# Substitutions in a minibinder against an Actinoplanes VHL beta domain protein

The target was a von Hippel-Lindau disease tumour suppressor beta domain-containing protein from Actinoplanes, possibly just one domain of it. Its site consisted of an exposed strand edge and the neighbouring strands and loops.

Target sequence: MKTRRMMGTAAVGVVVAVIATTQGGASAASAGFSYTGVSPSPCGRALVSQSGDDTKVPLDITNDTAEPIGLAWRDFTGKRSQFRTIAAGDSVETSLTYRKHVWEVTDKAGKCLRLFVINTTATSASIVLN

Starting 90-residue minibinder: QKIKIEDFVFVISKEKNGKKYYKFEIYDKDGNKLMKYKMTKLENFKKFLREILAGKLGDAFEFIYKKLSEENRKRLLDFIRDVLKRLEKQ

In silico complex, binder last:
């Protein structure tokens, strides 16, 4: 587990994820996830989407596993919203999300597998399960 | 097939580039892609369209759908229903 650092200036409040992942959470593969433009976090974290940055980030989620998965947005209070099942082999792309927004990937029963925060420097993002 | 409704363009297509994909895409008035659903199996795509027709929306599609007037929601659903009818003949 590598966590860590941060914080520059306005830090407050809420943050948890600090970086930790592989180098440059830019493109990482681990335990069935490959991702760019986002930073992963464990499901038990109380992450919430942060408003205030109006930079849209196209986010693509692809299910390359043999089972359905779920995808949801965590709203500004940390509640799951916009849940959708993605069948095996399917993908969904949305450009209606923003930096610092939090997305949750679940198994077919709706149990969280991983959280992802869209990076503050991202211009696009991708999450692939395989 | 596509339809323009208010500030959005809805496109349903089939891609043949080596593999069949069924796509449902939504664009804004400036041509920027807002959503793309890509499915590899016809039955999953038909189920997706049936869920929309039954009011089981999700993710940002629901956000876009709720911006439409009631009359224009009917136009979108009629478009989707017509496409589904064509797919059912296959």
């Amino acid at each position: 587990m590598k966590t860590r650092r941060m914080m520059g200036t306005a830090a407050v409040g809420v943050v948890v994820a600090v970086i930790a992942t592989t180098q440059g959470g830019a493109s990482a593969a681990s335990a069935g996830f490959s991702y760019t433009g986002v930073s992963p976090s464990p499901c038990g974290r109380a992450l919430v989407s942060q408003s205030g940055d109006d930079t849209k980030v196209p986010l693509d989620i692809t299910n390359d596993t043999a089972e359905p998965i779920g995808l949801a947005w965590r709203d500004f209070t940390g509640k799951r919203s916009q849940f959708r099942t993605i069948a095996a082999g399917d993908s969904v792309e949305t450009s209606l999300t923003y930096r610092k927004h939090v997305w949750e990937v679940t198994d077919k029963a709706g149990k969280c597998l991983r959280l992802f925060v869209i990076n503050t420097t991202a211009t696009s993002a991708s999450i692939v399960l395989n | 097939q596509k339809i323009k409704i208010e500030d959005f363009v809805f496109v349903i297509s089939k891609e043949k580039n080596g593999k069949k994909y069924y796509k449902f895409e939504i664009y804004d008035k400036d041509g920027n892609k807002l959503m793309k659903y890509k499915m590899t199996k016809l039955e999953n795509f038909k189920k997706f369209l049936r869920e929309i027709l039954a009011g089981k929306l999700g993710d940002a599609f629901e956000f876009i759908y709720k911006k439409l007037s009631e009359e224009n929601r009917k136009r979108l659903l009629d478009f989707i229903r017509d496409v589904l009818k064509r797919l059912e003949k296959q």

The binder's fourth strand paired with the target, with Leu34, Lys36 and Lys38 making backbone hydrogen bonds to target Ser95, Glu93 and Ser91, respectively. All structures and binding effects here were computed, and none was checked by experiment.

## Step 1: Y37I and F63A

Binder Tyr37, on the pairing strand, lay against target Arg84 and Val92, while Phe63 in the second helix grazed target Leu96. The variant scored far below the starting design and had no reliable binding pose. Losing aromatic bulk may have harmed the interface or the fold, but the substitutions were not separated.

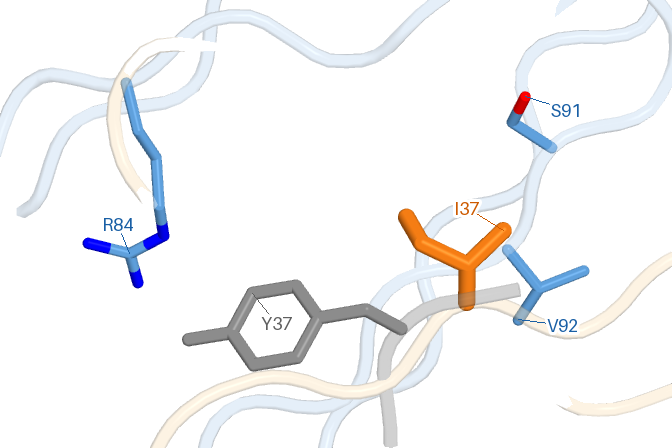
Y37I near target Arg84, Ser91 and Val92, with the old side chain gray, the new one orange and target residues blue. The close-ups each come from a single predicted structure, whose polar contacts are dashed; the text follows the consensus of the predictions, so the two can differ.

## Step 2: L57M

Leu57, in a binder loop, had no persistent target contact. With methionine, the design ranked lower. Met57 made no lasting contact either, and binder Asp59 gained packing against target Gln82, so the contacts did not explain the decline.

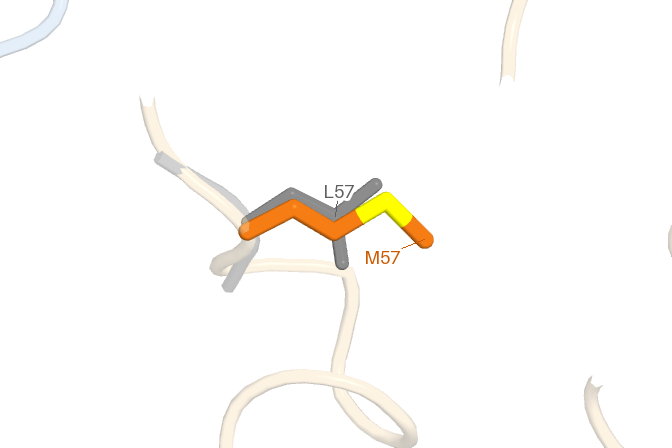
L57M, with no target residue near enough to draw.

## Step 3: N44H

Asn44, in the binder's first helix, only brushed target Ala87 and Asp90. Histidine improved the modelled interface greatly, making this the running best. His44 packed against both residues and hydrogen-bonded to Asp90, suggesting that its larger polar ring bridged a gap. Binder Thr40 also gained a hydrogen bond to target Asp90, and binder Leu57 a backbone hydrogen bond to target Arg84.

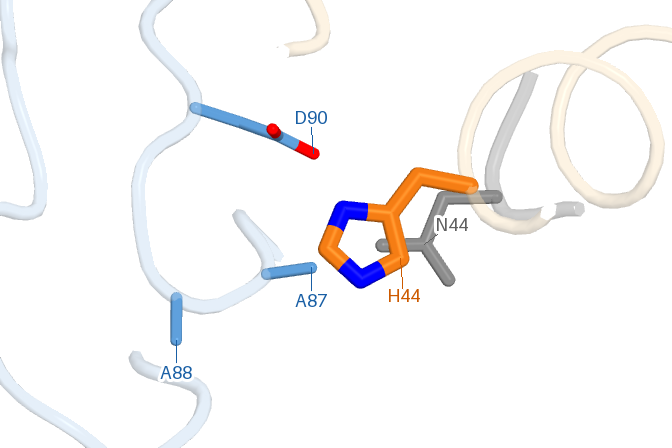
N44H beside target Ala87, Ala88 and Asp90.

## Step 4: M35R

On the pairing strand, binder Met35 rested against target Thr94. Arginine was predicted to weaken binding severely. No dependable pose emerged, perhaps because a charged group fitted poorly where a nonpolar chain had packed.

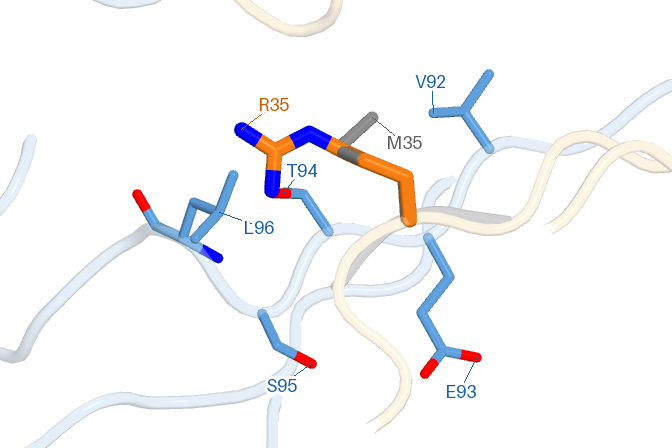
M35R overlaid on the earlier pose, along target Val92 to Leu96.

## Step 5: K36H

Binder Lys36 paired through its backbone with target Glu93. The histidine variant ranked far lower and could not be placed confidently. A shorter, mostly neutral side chain probably suited this acidic neighbour less than lysine did.

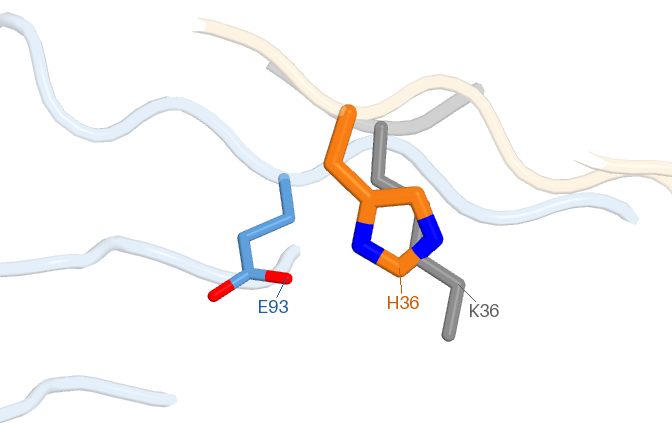
K36H opposite target Glu93.

## Step 6: M35F

Phenylalanine replaced binder Met35, the packing partner of target Thr94. The modelled interface deteriorated sharply. Phe35 only skimmed target Arg84, Val92, Glu93 and Thr94. Together with M35R, this suggested that the position needed methionine's combination of flexibility and nonpolar character.

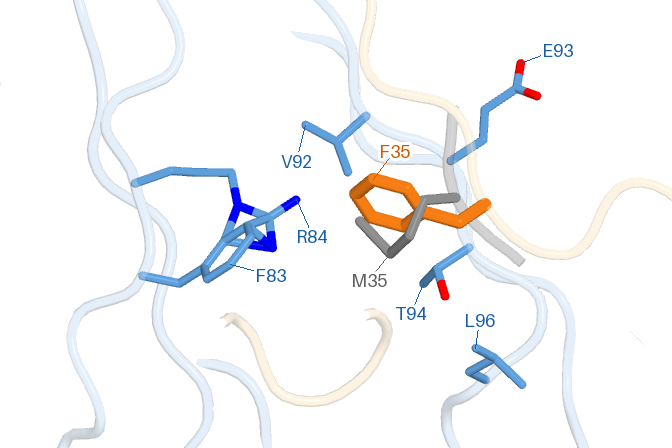
M35F among target Phe83, Arg84, Val92, Glu93, Thr94 and Leu96.

## Step 7: K56E

Lys56, in a binder loop, made marginal contact with target Arg84. Reversing its charge left the ranking essentially unchanged, and the substitution was not kept. Glu56 remained just as peripheral, apparently too loosely placed for a useful salt bridge.

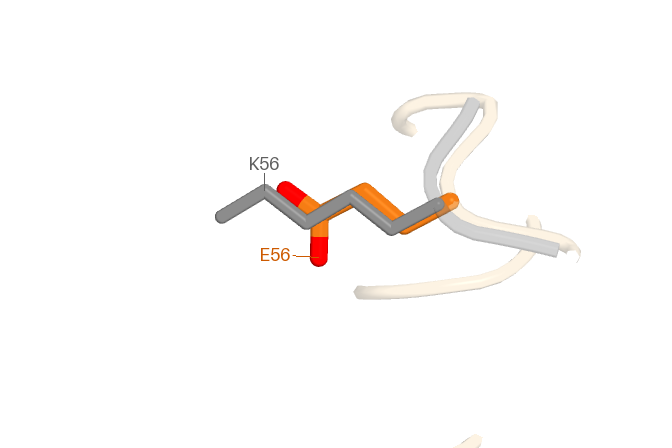
K56E, with no target residue within drawing range.

## Step 8: L34I

Binder Leu34 paired backbone to backbone with target Ser95. Isoleucine scored below the running best. It kept that bond and packed against target Leu96, so the contacts offered no clear reason.

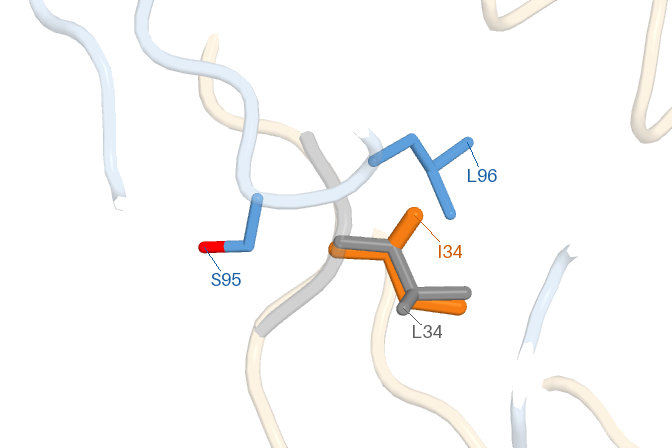
L34I near target Ser95 and Leu96, with the old binder overlaid on the new pose.

## Step 9: E51W and L57A

Glu51, in the binder's first helix, lightly touched target Arg84, to which binder Leu57 made a backbone hydrogen bond. Together the substitutions ranked far lower, leaving no trustworthy pose. Added helix bulk or lost loop support could have been responsible.

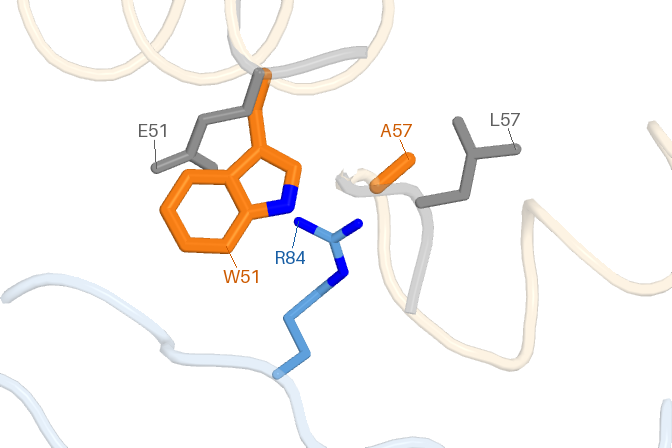
E51W and L57A overlaid on the earlier pose, near target Arg84.

## Step 10: Y37E and G58P

Binder Tyr37 covered target Arg84 and Val92, and binder loop residue Gly58 grazed target Phe83. Predicted binding weakened greatly, and the pose became uncertain. Glutamate offered a charge complementary to Arg84 but removed the ring, while proline restricted the backbone. Either might have hurt.

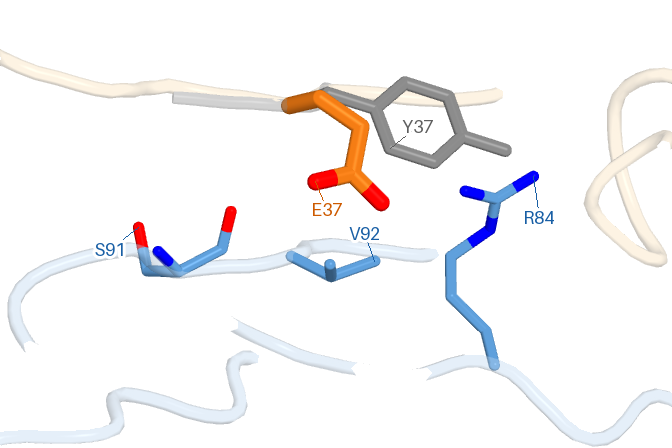
Y37E overlaid on the earlier pose, near target Arg84, Ser91 and Val92.

## Step 11: K36R and A60G

Binder Lys36 held target Glu93 through the backbone, while Ala60, in the binder's second helix, brushed target Gln82 and Leu96. This pair scored above the running best and was carried forward.

Arg36 kept the backbone bond and added salt bridges to target Asp60 and Glu93, packing against Glu93 and a hydrogen bond to target Ser91. Binder Gly60 lightly touched target Phe83 and Leu96, and binder Asp59 gained packing on Phe83. Arginine's broad guanidinium group can engage several partners, a plausible benefit here, although neither substitution was tested alone.

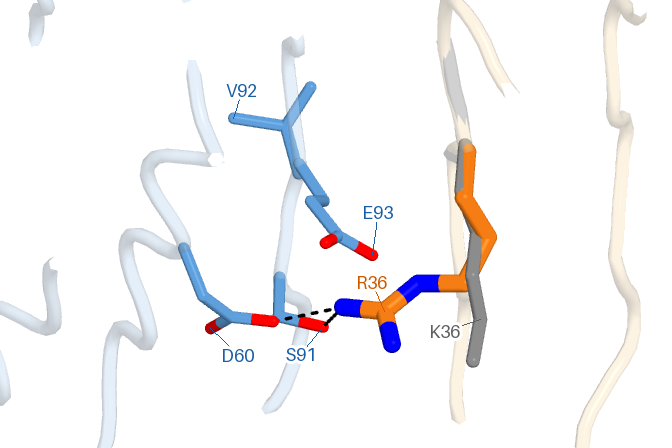
K36R with target Asp60, Ser91, Val92 and Glu93.

## Step 12: K38R

Binder Lys38 shared a backbone hydrogen bond with target Ser91. Arginine scored about level and was not adopted. The bond persisted, though binder Glu51 lost a salt bridge to target Arg84. Unlike Arg36, this arginine found no additional partner, which may explain the lack of gain.

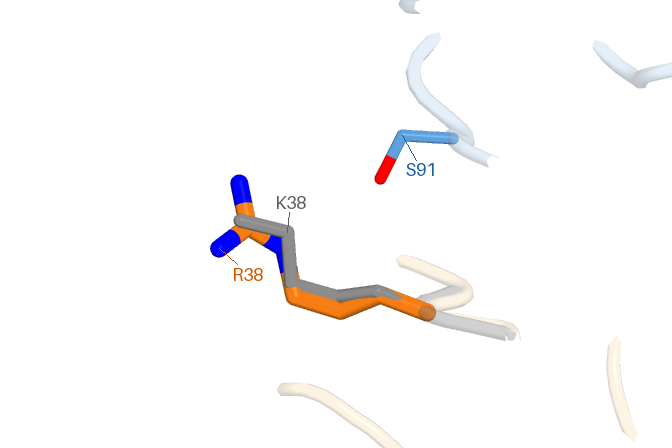
K38R opposite target Ser91.

## Step 13: K33Q and I64G

Binder loop residue Lys33 formed a salt bridge with target Glu93 and a backbone hydrogen bond to target Ser95. Ile64, in the binder's second helix, leaned on target Leu96. The modelled interface deteriorated badly, with no credible pose. Lost charge pairing, lost hydrophobic packing and a helix loosened by glycine were all possible causes.

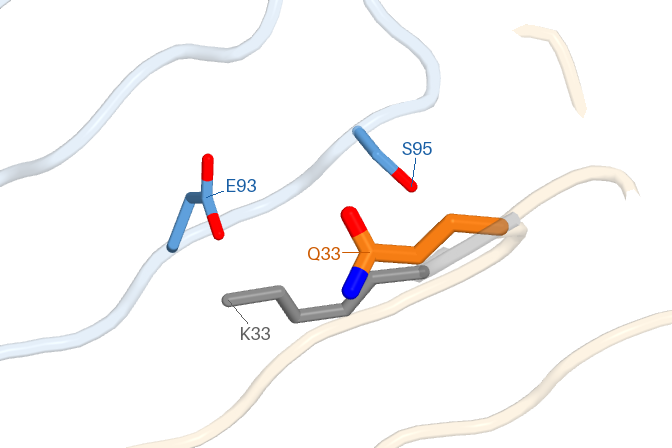
K33Q near target Glu93 and Ser95.

## Step 14: R36K and F48K

Binder Arg36 engaged target Asp60, Ser91 and Glu93, while Phe48, in the first helix, lay against target Arg84. The double substitution ranked far lower, and its placement was unreliable. Reverting to lysine presumably sacrificed the arginine network, and Lys48 may have repelled Arg84, but their contributions were not separated.

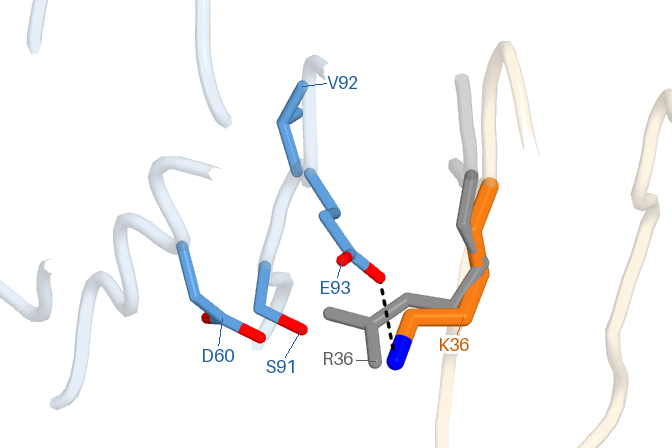
R36K with target Asp60, Ser91, Val92 and Glu93.

## Step 15: Y37I and G60N

Binder Tyr37 packed against target Arg84 and Val92, and binder Gly60 just reached target Phe83 and Leu96. The pair was predicted to weaken binding greatly and gave no convincing pose. Removing the ring may have cost packing, or asparagine may have crowded a tight space.

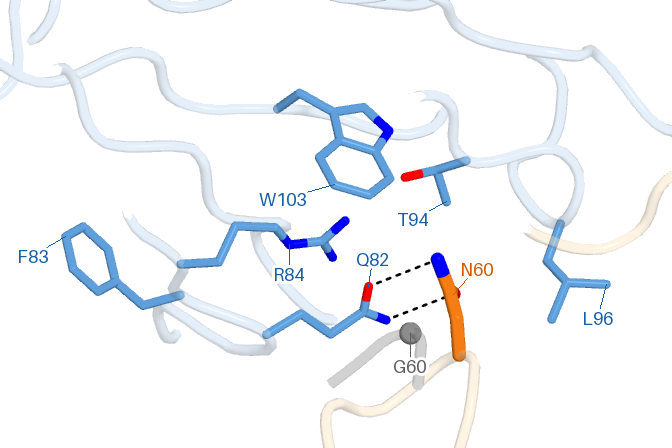
G60N among target Gln82, Phe83, Arg84, Thr94, Leu96 and Trp103.

## Step 16: L57S

Binder Leu57 made a backbone hydrogen bond to target Arg84. Serine ranked higher and joined the running best. Ser57 itself only grazed Arg84, but binder Asp59 gained a salt bridge to it and packing against target Gln82 and Arg84. Binder Met35, Glu51 and Asp59 lost contacts with target Phe83, Arg84 and Ser81, respectively.

A small polar residue may have let the loop settle in a way that methionine did not. Alanine had been tried only alongside E51W, so the effect of size alone stayed unknown.

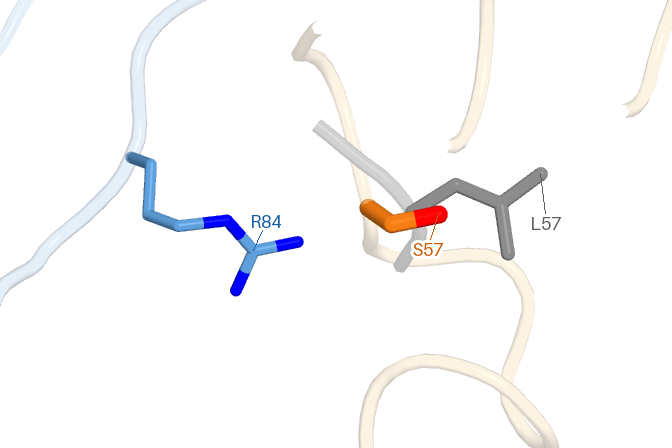
L57S near target Arg84.

## The design with K36R, N44H, L57S and A60G

The best design overall carried these four substitutions, scored far above the start and had a confidently predicted interface.

Final sequence: QKIKIEDFVFVISKEKNGKKYYKFEIYDKDGNKLMRYKMTKLEHFKKFLREILAGKSGDGFEFIYKKLSEENRKRLLDFIRDVLKRLEKQ

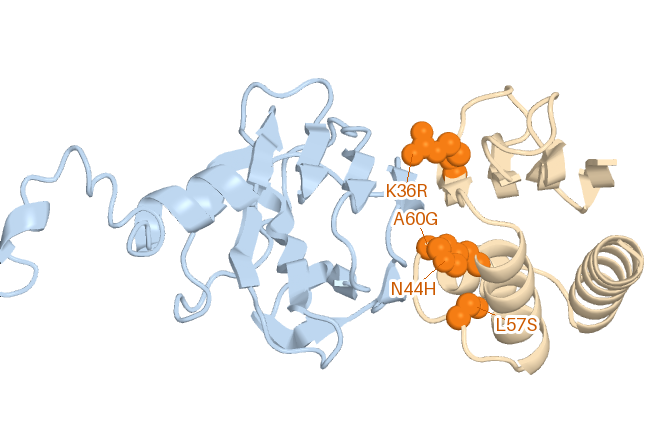
The final complex, with the target pale blue, the binder pale orange and the K36R, N44H, L57S and A60G positions as orange spheres.

## What this target wants from a binder

The predictions favoured a binder strand paired with target Ser91, Glu93 and Ser95, carrying flexible, nonpolar Met35 against target Thr94 and a long cation at position 36 facing target Asp60 and Glu93. The clearest single gain came from a hydrogen-bonding ring, binder His44, beside target Ala87 and Asp90.

The best model also surrounded target Arg84 with the binder's aromatic Tyr37 and Phe48 and acidic Asp59, covered target Leu96 with hydrophobic Ile64, and kept binder positions 57 and 60 small. Tyr37, Phe48, Ile64 and position 60 were only changed alongside other positions, and Asp59 never was, so their individual importance remained an inference.

The predictions disfavoured arginine or phenylalanine at binder position 35, histidine at 36, isoleucine at 34, methionine at 57, and every pair that removed aromatic or hydrophobic packing from target Arg84 or Leu96.